The target was phosphopantothenoylcysteine decarboxylase from Pentapetalae.

Target sequence: MASAETAGTERGLLPTNGAPRKPRILLAASGSVAAIKFANLCHCFSEWAEVKAVATKASLHFIDRASLPRDVVLYTDEDEWSSWSKIGDSVLHIELRRWADIMIIAPLSANTLGKIAGGLCDNLLTCIVRAWDYTKPLFVAPAMNTFMWNNPFTERHLMTVDELGISLIPPVSKRLACGDYGNGAMAEPSHIYSTVRLFYESRVQAGSSNF

Starting nanobody, numbered sequentially along the chain: QVQLQESGGGLVAAGGSLRLSCAASGNTSSIRRMGWYRQAPGKERELVASINRGGVTRYADSVKGRFTISRDNAKNTVYLAMASLKPEDTAVYYCAAAVNILKAVVDFLPGSYDYWGQGTQVTVSS

Predicted starting complex, target first:
């Protein structure tokens, strides 16, 4: 088995015979109204990558499942319970962390940010993160109202997840229905997509050997 | 405010080794990531290696296995141990430090870093 250094060079980004396989992207949504954009994000990444999706119970209220790409499987907490019946069966969050080359949490709610920063793992999404292999990229795109965004815990939690090696795609300012500006709106799906593509392509350009 | 001072550059034969140092001073408790960038003549500045407060490292593919980034928190100093040097490693090497969490998106881009050193020349002769 490869050492940590060798394992990093042999991750699933380098297939045999020089033809790179599609990256495997695990897209996840937590409970924010920004999850209305989750299907668009899945469509963006499906043009370039193999996509599997995860959604928290709260985010399902906002996701139009009918508008997801037909080849994208959406996993929920119920799926983890139904996939395990006895000792020896596969554990879904372990299978998903093994499968993924890149994980992206968009939207990342204030609640889920706090859970991740505290090491809690009480649902499928947070169990995947708790078992995550940090030699692989993990991106988060926060989405929360301006009061939550300005709360001192938000900066503290962001610093904590940064120390784990999690990459932040910062939220944007957005005009609210009341006419004021909110500073916690999720980055647009196209920006999330282009940021992750730039990261992936820069590794290929810098890495000549593809490991 | 943070100040960065590089040292350890110089001329070395191909196959040789060098060790760069970057000493940080000022408000060093605010630094969340430090990195080494390099710029060869006529090329854009590129990430070589980075290390964050939690000890997570990243390397450009072109140097992985040959270069090692490490830090000494007591001295607020980051090191780049460079081995098996090649002529294409010839460049000015810059130390960089990131403080602003909202610039953490893509640590391989220079815009993610708030403070820069003056640079130190590394020349690898064939």
């Amino acid at each position: 088995m490869a050492s940590a250094e060798t394992a990093g060079t042999e991750r699933g980004l380098l297939p045999t015979n020089g033809a790179p396989r599609k990256p495997r992207i695990l897209l996840a949504a937590s409970g924010s109204v920004a999850a209305i954009k989750f299907a668009n994000l899945c469509h963006c990444f499906s043009e370039w990558a193999e996509v599997k999706a995860v959604a928290t119970k709260a985010s399902l209220h906002f996701i139009d499942r009918a508008s997801l790409p037909r080849d994208v499987v959406l996993y929920t907490d119920e799926d983890e319970w139904s996939s395990w019946s006895k000792i020896g069966d596969s554990v879904l969050h372990i299978e998903l962390r093994r499968w993924a080359d890149i994980m992206i949490i968009a939207p990342l709610s204030a609640n889920t940010l706090g859970k991740i920063a505290g090491g809690l793992c009480d649902n499928l999404l947070t169990c995947i993160v708790r078992a995550w292999d940090y030699t692989k990229p993990l991106f988060v795109a926060p989405a929360m109202n301006t009061f939550m965004w300005n709360n001192p815990f938000t900066e503290r939690h962001l610093m904590t997840v940064d120390e784990l090696g999690i990459s932040l795609i910062p939220p944007v300012s957005k005009r609210l229905a009341c006419g004021d500006y909110g500073n916690g709106a999720m980055a647009e799906p196209s920006h999330i997509y282009s940021t992750v593509r730039l990261f992936y392509e820069s590794r290929v350009q810098a890495g000549s050997s593809n490991f | 405010q943070v100040q960065l001072q590089e040292s350890g550059g110089g001329l070395v034969a191909a196959g040789g080794s060098l060790r760069l140092s970057c000493a940080a001073s000022g408000n060093t408790s605010s630094i969340r990531r430090m990195g080494w960038y390099r710029q060869a003549p006529g090329k854009e500045r590129e990430l070589v290696a980075s290390i964050n407060r939690g000890g997570v490292t990243r390397y450009a593919d072109s140097v992985k296995g040959r270069f090692t980034i490490s830090r000494d928190n007591a001295k607020n100093t980051v090191y780049l141990a460079m081995a098996s040097l090649k002529p294409e490693d010839t460049a000015v090497y810059y130390c960089a430090a990131a403080v602003n969490i909202l610039k953490a998106v893509v640590d391989f881009l220079p815009g993610s870093y708030d403070y820069w050193g003056q640079g130190t020349q590394v020349t690898v002769s064939s």

All structures were predicted, and every binding outcome was computed from their interfaces rather than measured.

The first mutant was N52Y/G54A/L102S/V105S. In CDR2, Asn52 had hydrogen-bonded to the target backbone at Asp162 and Glu163, and Gly54 had grazed Glu163. In CDR3, Leu102 had rested on the target's Trp149, and Val105 on Leu168 and Pro170. The mutant was predicted to bind far more weakly. The pose shifted, Tyr52 lacked the hydrogen bonds, and both serines gave up packing. These losses probably mattered, though no swap could be blamed individually.

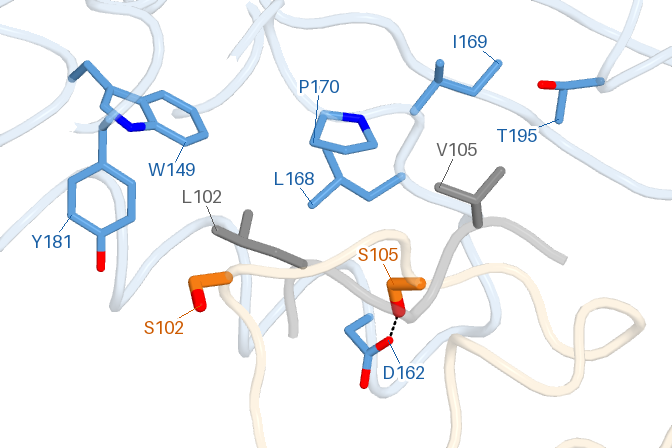
V105S and L102S near Trp149, Leu168 and Pro170, with old side chains gray, new ones orange and target residues blue. Here and below, any dashes link polar atoms that lie close in one sampled model; the text counts only contacts that most of the models share.

N52R/L102K revisited the starting design's contacts with the target's Asp162–Glu163 backbone and Trp149. Predicted to bind more tightly, it became the current lead. In a shifted pose, Arg52 formed a salt bridge with Asp162 and hydrogen-bonded to the backbone there and at Ile166. Lys102 lay against Trp149 and bonded to its backbone. Both long side chains combined packing with a charged tip, so either could have helped.

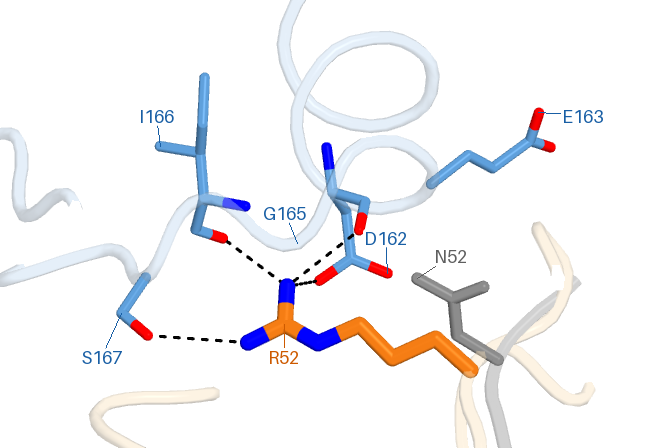
N52R beside the target's Asp162, Gly165 and Ile166.

Y59I/K102F replaced CDR2's Tyr59, which skimmed the target's Gly207, and the lysine at Trp149. Weaker binding was predicted. Ile59 paired backbones with the target's Gln205, and Phe102 contacted Trp149, Glu155 and Leu158. A phenyl ring cannot donate lysine's hydrogen bond, which may have outweighed the extra packing.

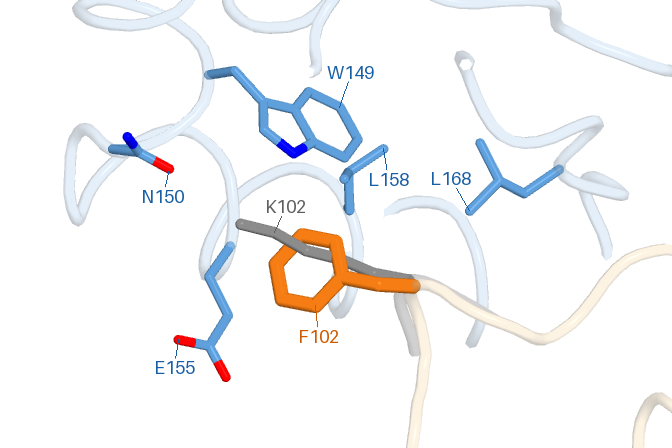
K102F among the target's Trp149, Glu155 and Leu158.

K102R/K103W changed the same lysine and its neighbour, which only brushed the target's Pro170. This mutant was also predicted to bind more weakly. Yet Arg102 kept the Trp149 bond and added a salt bridge to the target's Glu155, while Trp103 packed broadly around Pro170. The contacts did not explain the result.

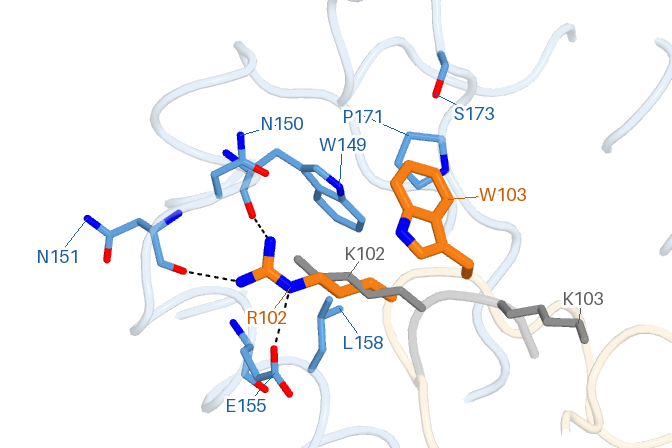
K102R and K103W near the target's Trp149, Glu155 and Pro171.

R33V removed a CDR1 arginine that formed a salt bridge with the target's Asp162. Predicted binding weakened. Val33, short and neutral, found no stable partner, and the binder's Arg52 lost its bond to Ile166. The positive charge at position 33 was probably useful.

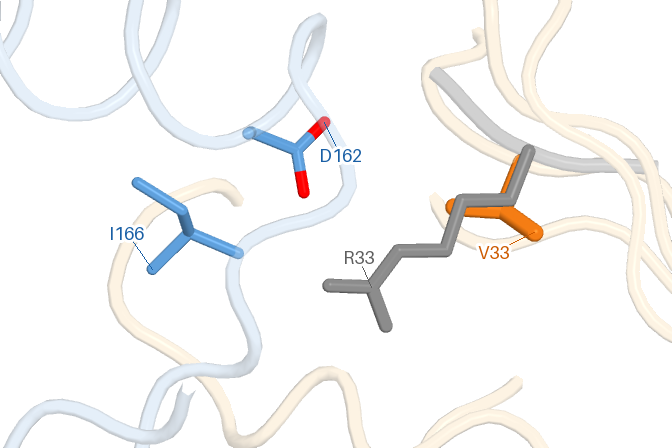
R33V near the target's Asp162 and Ile166.

In R32E/V106G, the outgoing CDR1 arginine had leaned on the target's Met159, and the CDR3 valine on Phe139 and Phe199. The pair was predicted to bind more weakly. Glu32 still reached Met159 but brought negative charge close to Asp162 and Glu163, while Gly106 had no side chain to cover the aromatic rings. Repulsion and lost packing were both plausible causes.

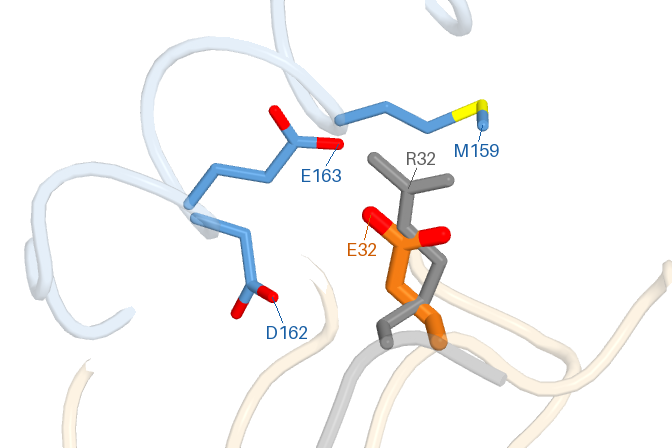
R32E beside the target's Met159, Asp162 and Glu163.

R58G took away a CDR2 arginine lying near the like-charged Arg203 of the target. The prediction was for weaker binding. Gly58 merely grazed the target's Asn210, and the pose moved. The contacts offered no clear reason, though the side chain may have steadied the binder's orientation.

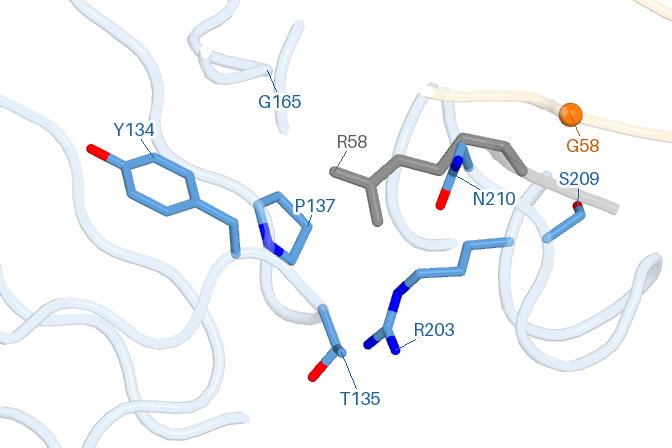
R58G near the target's Arg203 and Asn210.

V106L enlarged the valine that sat against the target's Phe139 and Phe199. It was predicted to bind more tightly and became the current lead. Leu106 packed against the target's Thr195 instead, while the binder's Arg52 gained a backbone bond to Gly165 and Arg58 met Ala206. The benefit may have come from these adjustments across the interface.

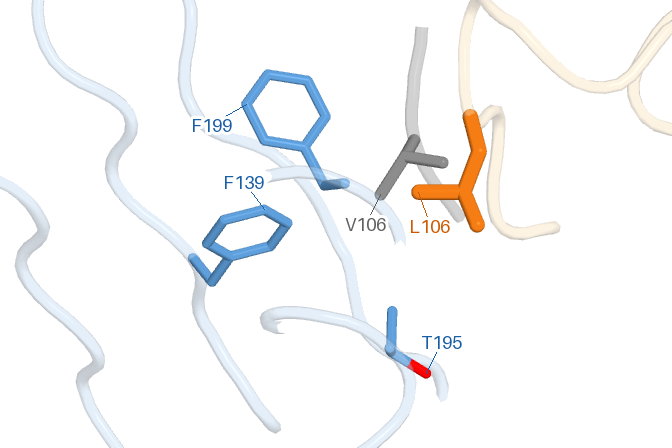
V106L among the target's Phe139, Thr195 and Phe199.

F108L shrank a CDR3 residue that covered Leu198, Phe199 and Ser202 on a target helix. This mutant was expected to bind more weakly. Leu108 retained only Ser202, and two CDR2 contacts disappeared. In this setting, leucine probably left too much of the hydrophobic helix face uncovered.

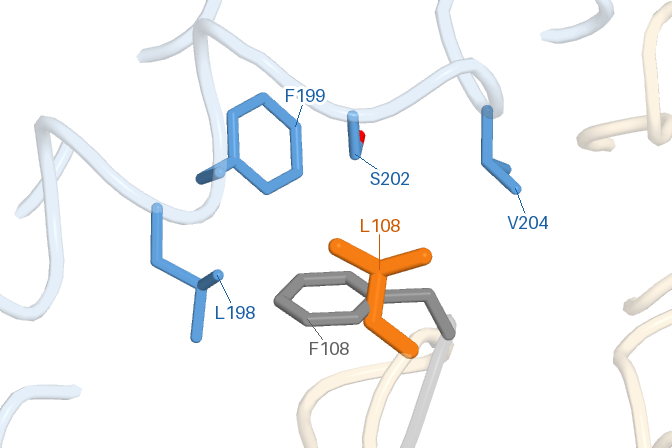
F108L beside the target's Leu198, Phe199 and Ser202.

R33N/I101T/K103N/F108W altered the arginine paired with the target's Asp162, the lysine brushing Leu168 and Pro170, and the phenylalanine on the helix. It also replaced CDR3's Ile101, which spanned the target's Glu155, Leu158, Met159 and Asp162. Much weaker binding was predicted. Asn33 lost the salt bridge, Thr101 lost Leu158 and Asp162, and Trp108 left Leu198 and Ser202 for Phe139 while keeping Phe199. Several losses probably added up.

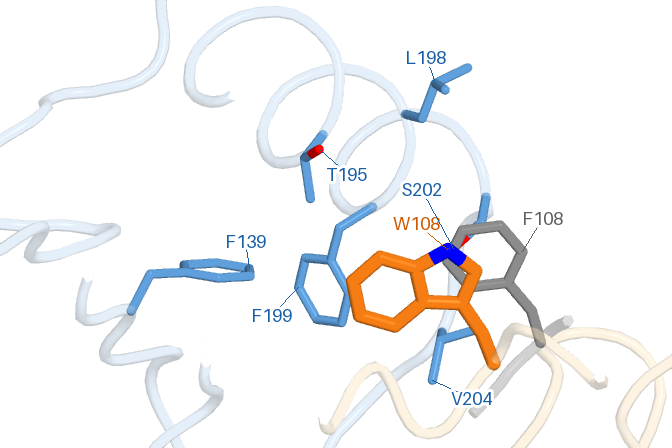
F108W near the target's Phe139, Leu198 and Phe199.

G54P/I101Y/K102Q/L106V changed the glycine near the target's Glu163, the isoleucine around Met159, the lysine on Trp149 and the leucine on Thr195. It too was predicted to bind far more weakly. Pro54 had no lasting contact, Tyr101 missed Asp162, Gln102 lacked the Trp149 hydrogen bond, and Val106 returned to the phenylalanines. The binder's Arg32 and Arg53 also lost salt bridges, so a weakened polar network was a likely contributor.

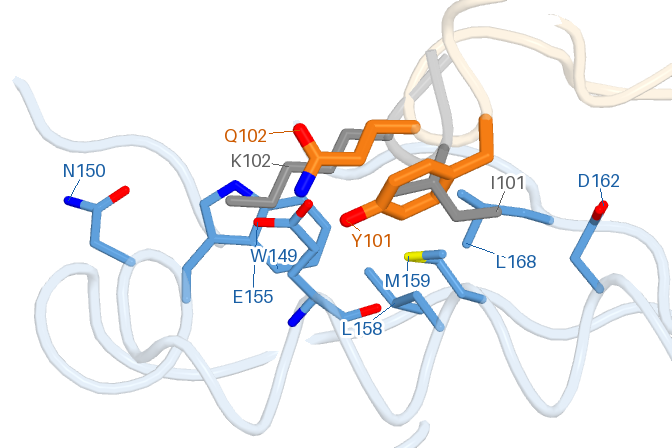
I101Y and K102Q near the target's Trp149, Leu158, Met159 and Asp162.

R53K/F108L replaced the CDR2 arginine that formed a salt bridge with the target's Glu163, along with the phenylalanine on Leu198, Phe199 and Ser202. The mutant was predicted to bind more weakly. Lys53 touched Glu163 without the bridge, and Leu108 missed Phe199. Since F108L had already been unfavorable alone, the lysine's share was uncertain.

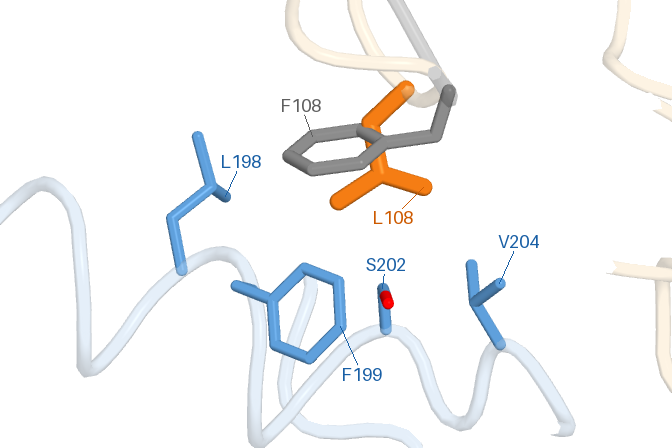
F108L against the target's Leu198, Phe199 and Ser202.

R58K exchanged an arginine that by then rested on the target's Val204 and Ala206. Predicted binding was weaker. Lys58 scarcely reached Phe199, the pose shifted, and the binder's Leu47, Arg52 and Val56 each lost a contact. Charge alone apparently could not replace arginine's length and flat guanidinium group.

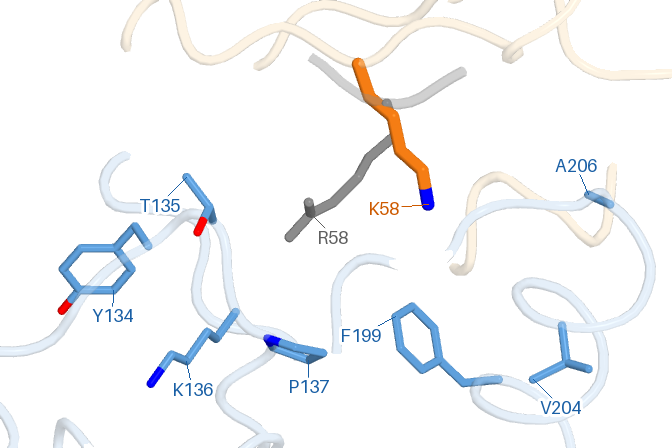
R58K near the target's Phe199, Val204 and Ala206.

R52K/R58Y/A104M/L106M replaced the arginines at the target's Asp162 and Val204, plus the CDR3 residues on Pro170 and Thr195. It was predicted to bind much more weakly. In a shifted pose, Lys52 lost the salt bridge and all of arginine's hydrogen bonds, and Tyr58 just skimmed the target's Arg203. Met104 added packing and Met106 moved to Phe199, which presumably could not offset the CDR2 losses.

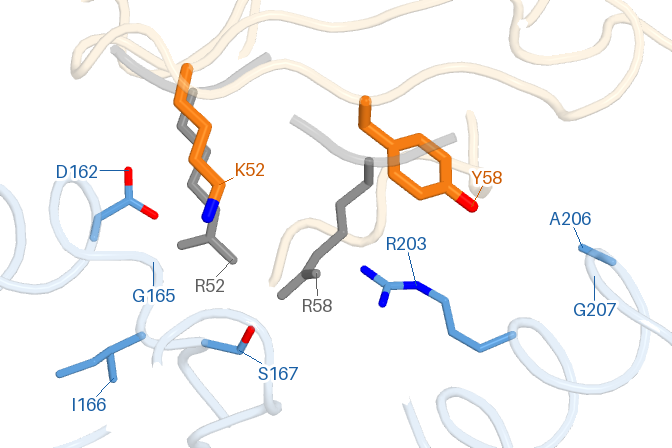
R58Y and R52K near the target's Asp162, Gly165 and Arg203.

V105S/L106V/F108L/L109F reworked one stretch of CDR3. Val105 and Leu109 had no stable contacts in the current lead, Leu106 touched the target's Thr195, and Phe108 covered Leu198, Phe199 and Ser202. Tighter binding was predicted, making this the current lead. Ser105 hydrogen-bonded to the target strand at Ser167 and Leu168. Val106 met Phe139, Thr195 and Phe199, Leu108 met Phe199 and Ser202, and Phe109 took up Thr195 and Leu198. The new ring may have covered what the smaller Leu108 left open. The other three swaps had all appeared in mutants predicted to be weaker, so context seemed to matter, and none could be credited alone.

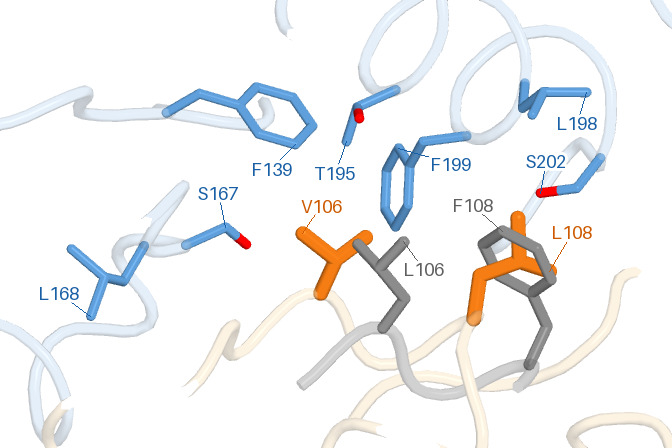
F108L and L106V among the target's Phe139, Thr195, Leu198 and Phe199.

R32K/V106I made conservative swaps at the residue on the target's Met159 and the one on Phe139, Thr195 and Phe199. Predicted binding was about the same, and the current lead stayed. Lys32 kept Met159, and Ile106 kept all but Phe199, suggesting tolerance for similar chemistry.

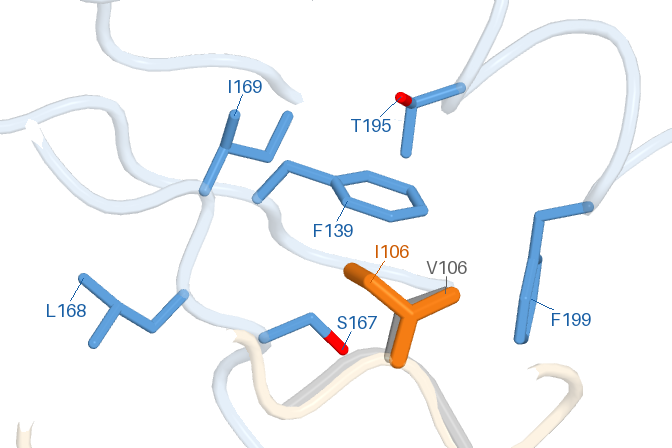
V106I beside the target's Phe139, Thr195 and Phe199.

I101M replaced the isoleucine spanning the target's Glu155, Leu158, Met159 and Asp162. The mutant was predicted to bind about as tightly and was not carried forward. Met101 held all but Glu155, so an unbranched hydrophobic chain seemed to serve equally well.

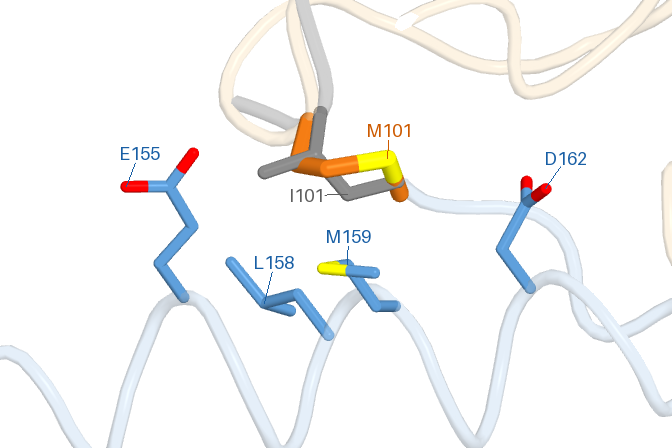
I101M against the target's Glu155, Leu158, Met159 and Asp162.

R52Y/K103W replaced the arginine bonded to the target's Asp162 and Ile166 and the lysine brushing Leu168 and Pro170. Far weaker binding was predicted. The binder adopted a different pose, with Trp103 packed widely around Pro170 and Tyr52 resting on Glu163 and Gly165 without polar bonds. Losing arginine's network was a likely cause, though the bulky tryptophan could also have displaced the binder.

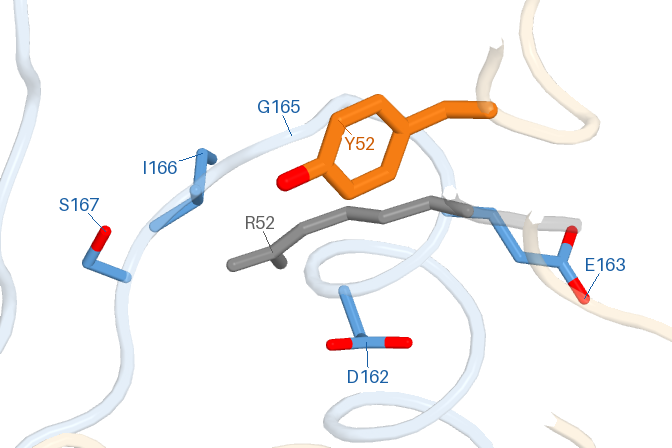
R52Y near the target's Asp162, Glu163, Gly165 and Ile166.

The best design overall came from V105S/L106V/F108L/L109F and differed from the start by N52R/L102K/V105S/F108L/L109F. It had a confidently modelled interface and was predicted to bind far more tightly than the starting nanobody.

Final sequence: QVQLQESGGGLVAAGGSLRLSCAASGNTSSIRRMGWYRQAPGKERELVASIRRGGVTRYADSVKGRFTISRDNAKNTVYLAMASLKPEDTAVYYCAAAVNIKKASVDLFPGSYDYWGQGTQVTVSS

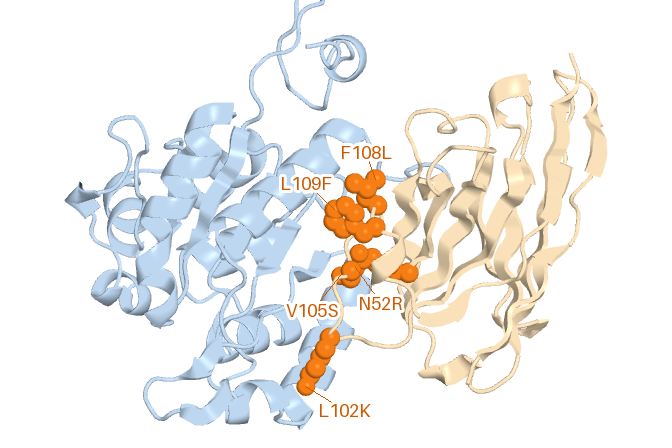
The final complex, with the target pale blue, the binder pale orange and side chains that differ from the start as orange spheres.

Against this target, the predictions favored positive charge facing the acidic Asp162 and Glu163, with arginines at binder positions 33 and 52, an arginine retained at 53, and arginine or lysine at 32. Arginine was also preferred at 58, beside the target's Gly165 and Val204. In CDR3, they favored isoleucine or methionine at 101 over the target's Leu158 and Met159, lysine at 102 on Trp149, and serine at 105 along the Ser167–Leu168 strand, at least in the final loop. The target's patch of Phe139, Thr195, Leu198 and Phe199 was best covered by a branched aliphatic residue at binder position 106, with leucine at 108 and phenylalanine at 109 together.

The predictions disfavored replacing Arg33 or Arg58, and shrinking position 108 on its own. With less certainty, because they came in combinations, they also argued against an acid at 32, tyrosine or lysine at 52, tryptophan at 103 and glycine at 106.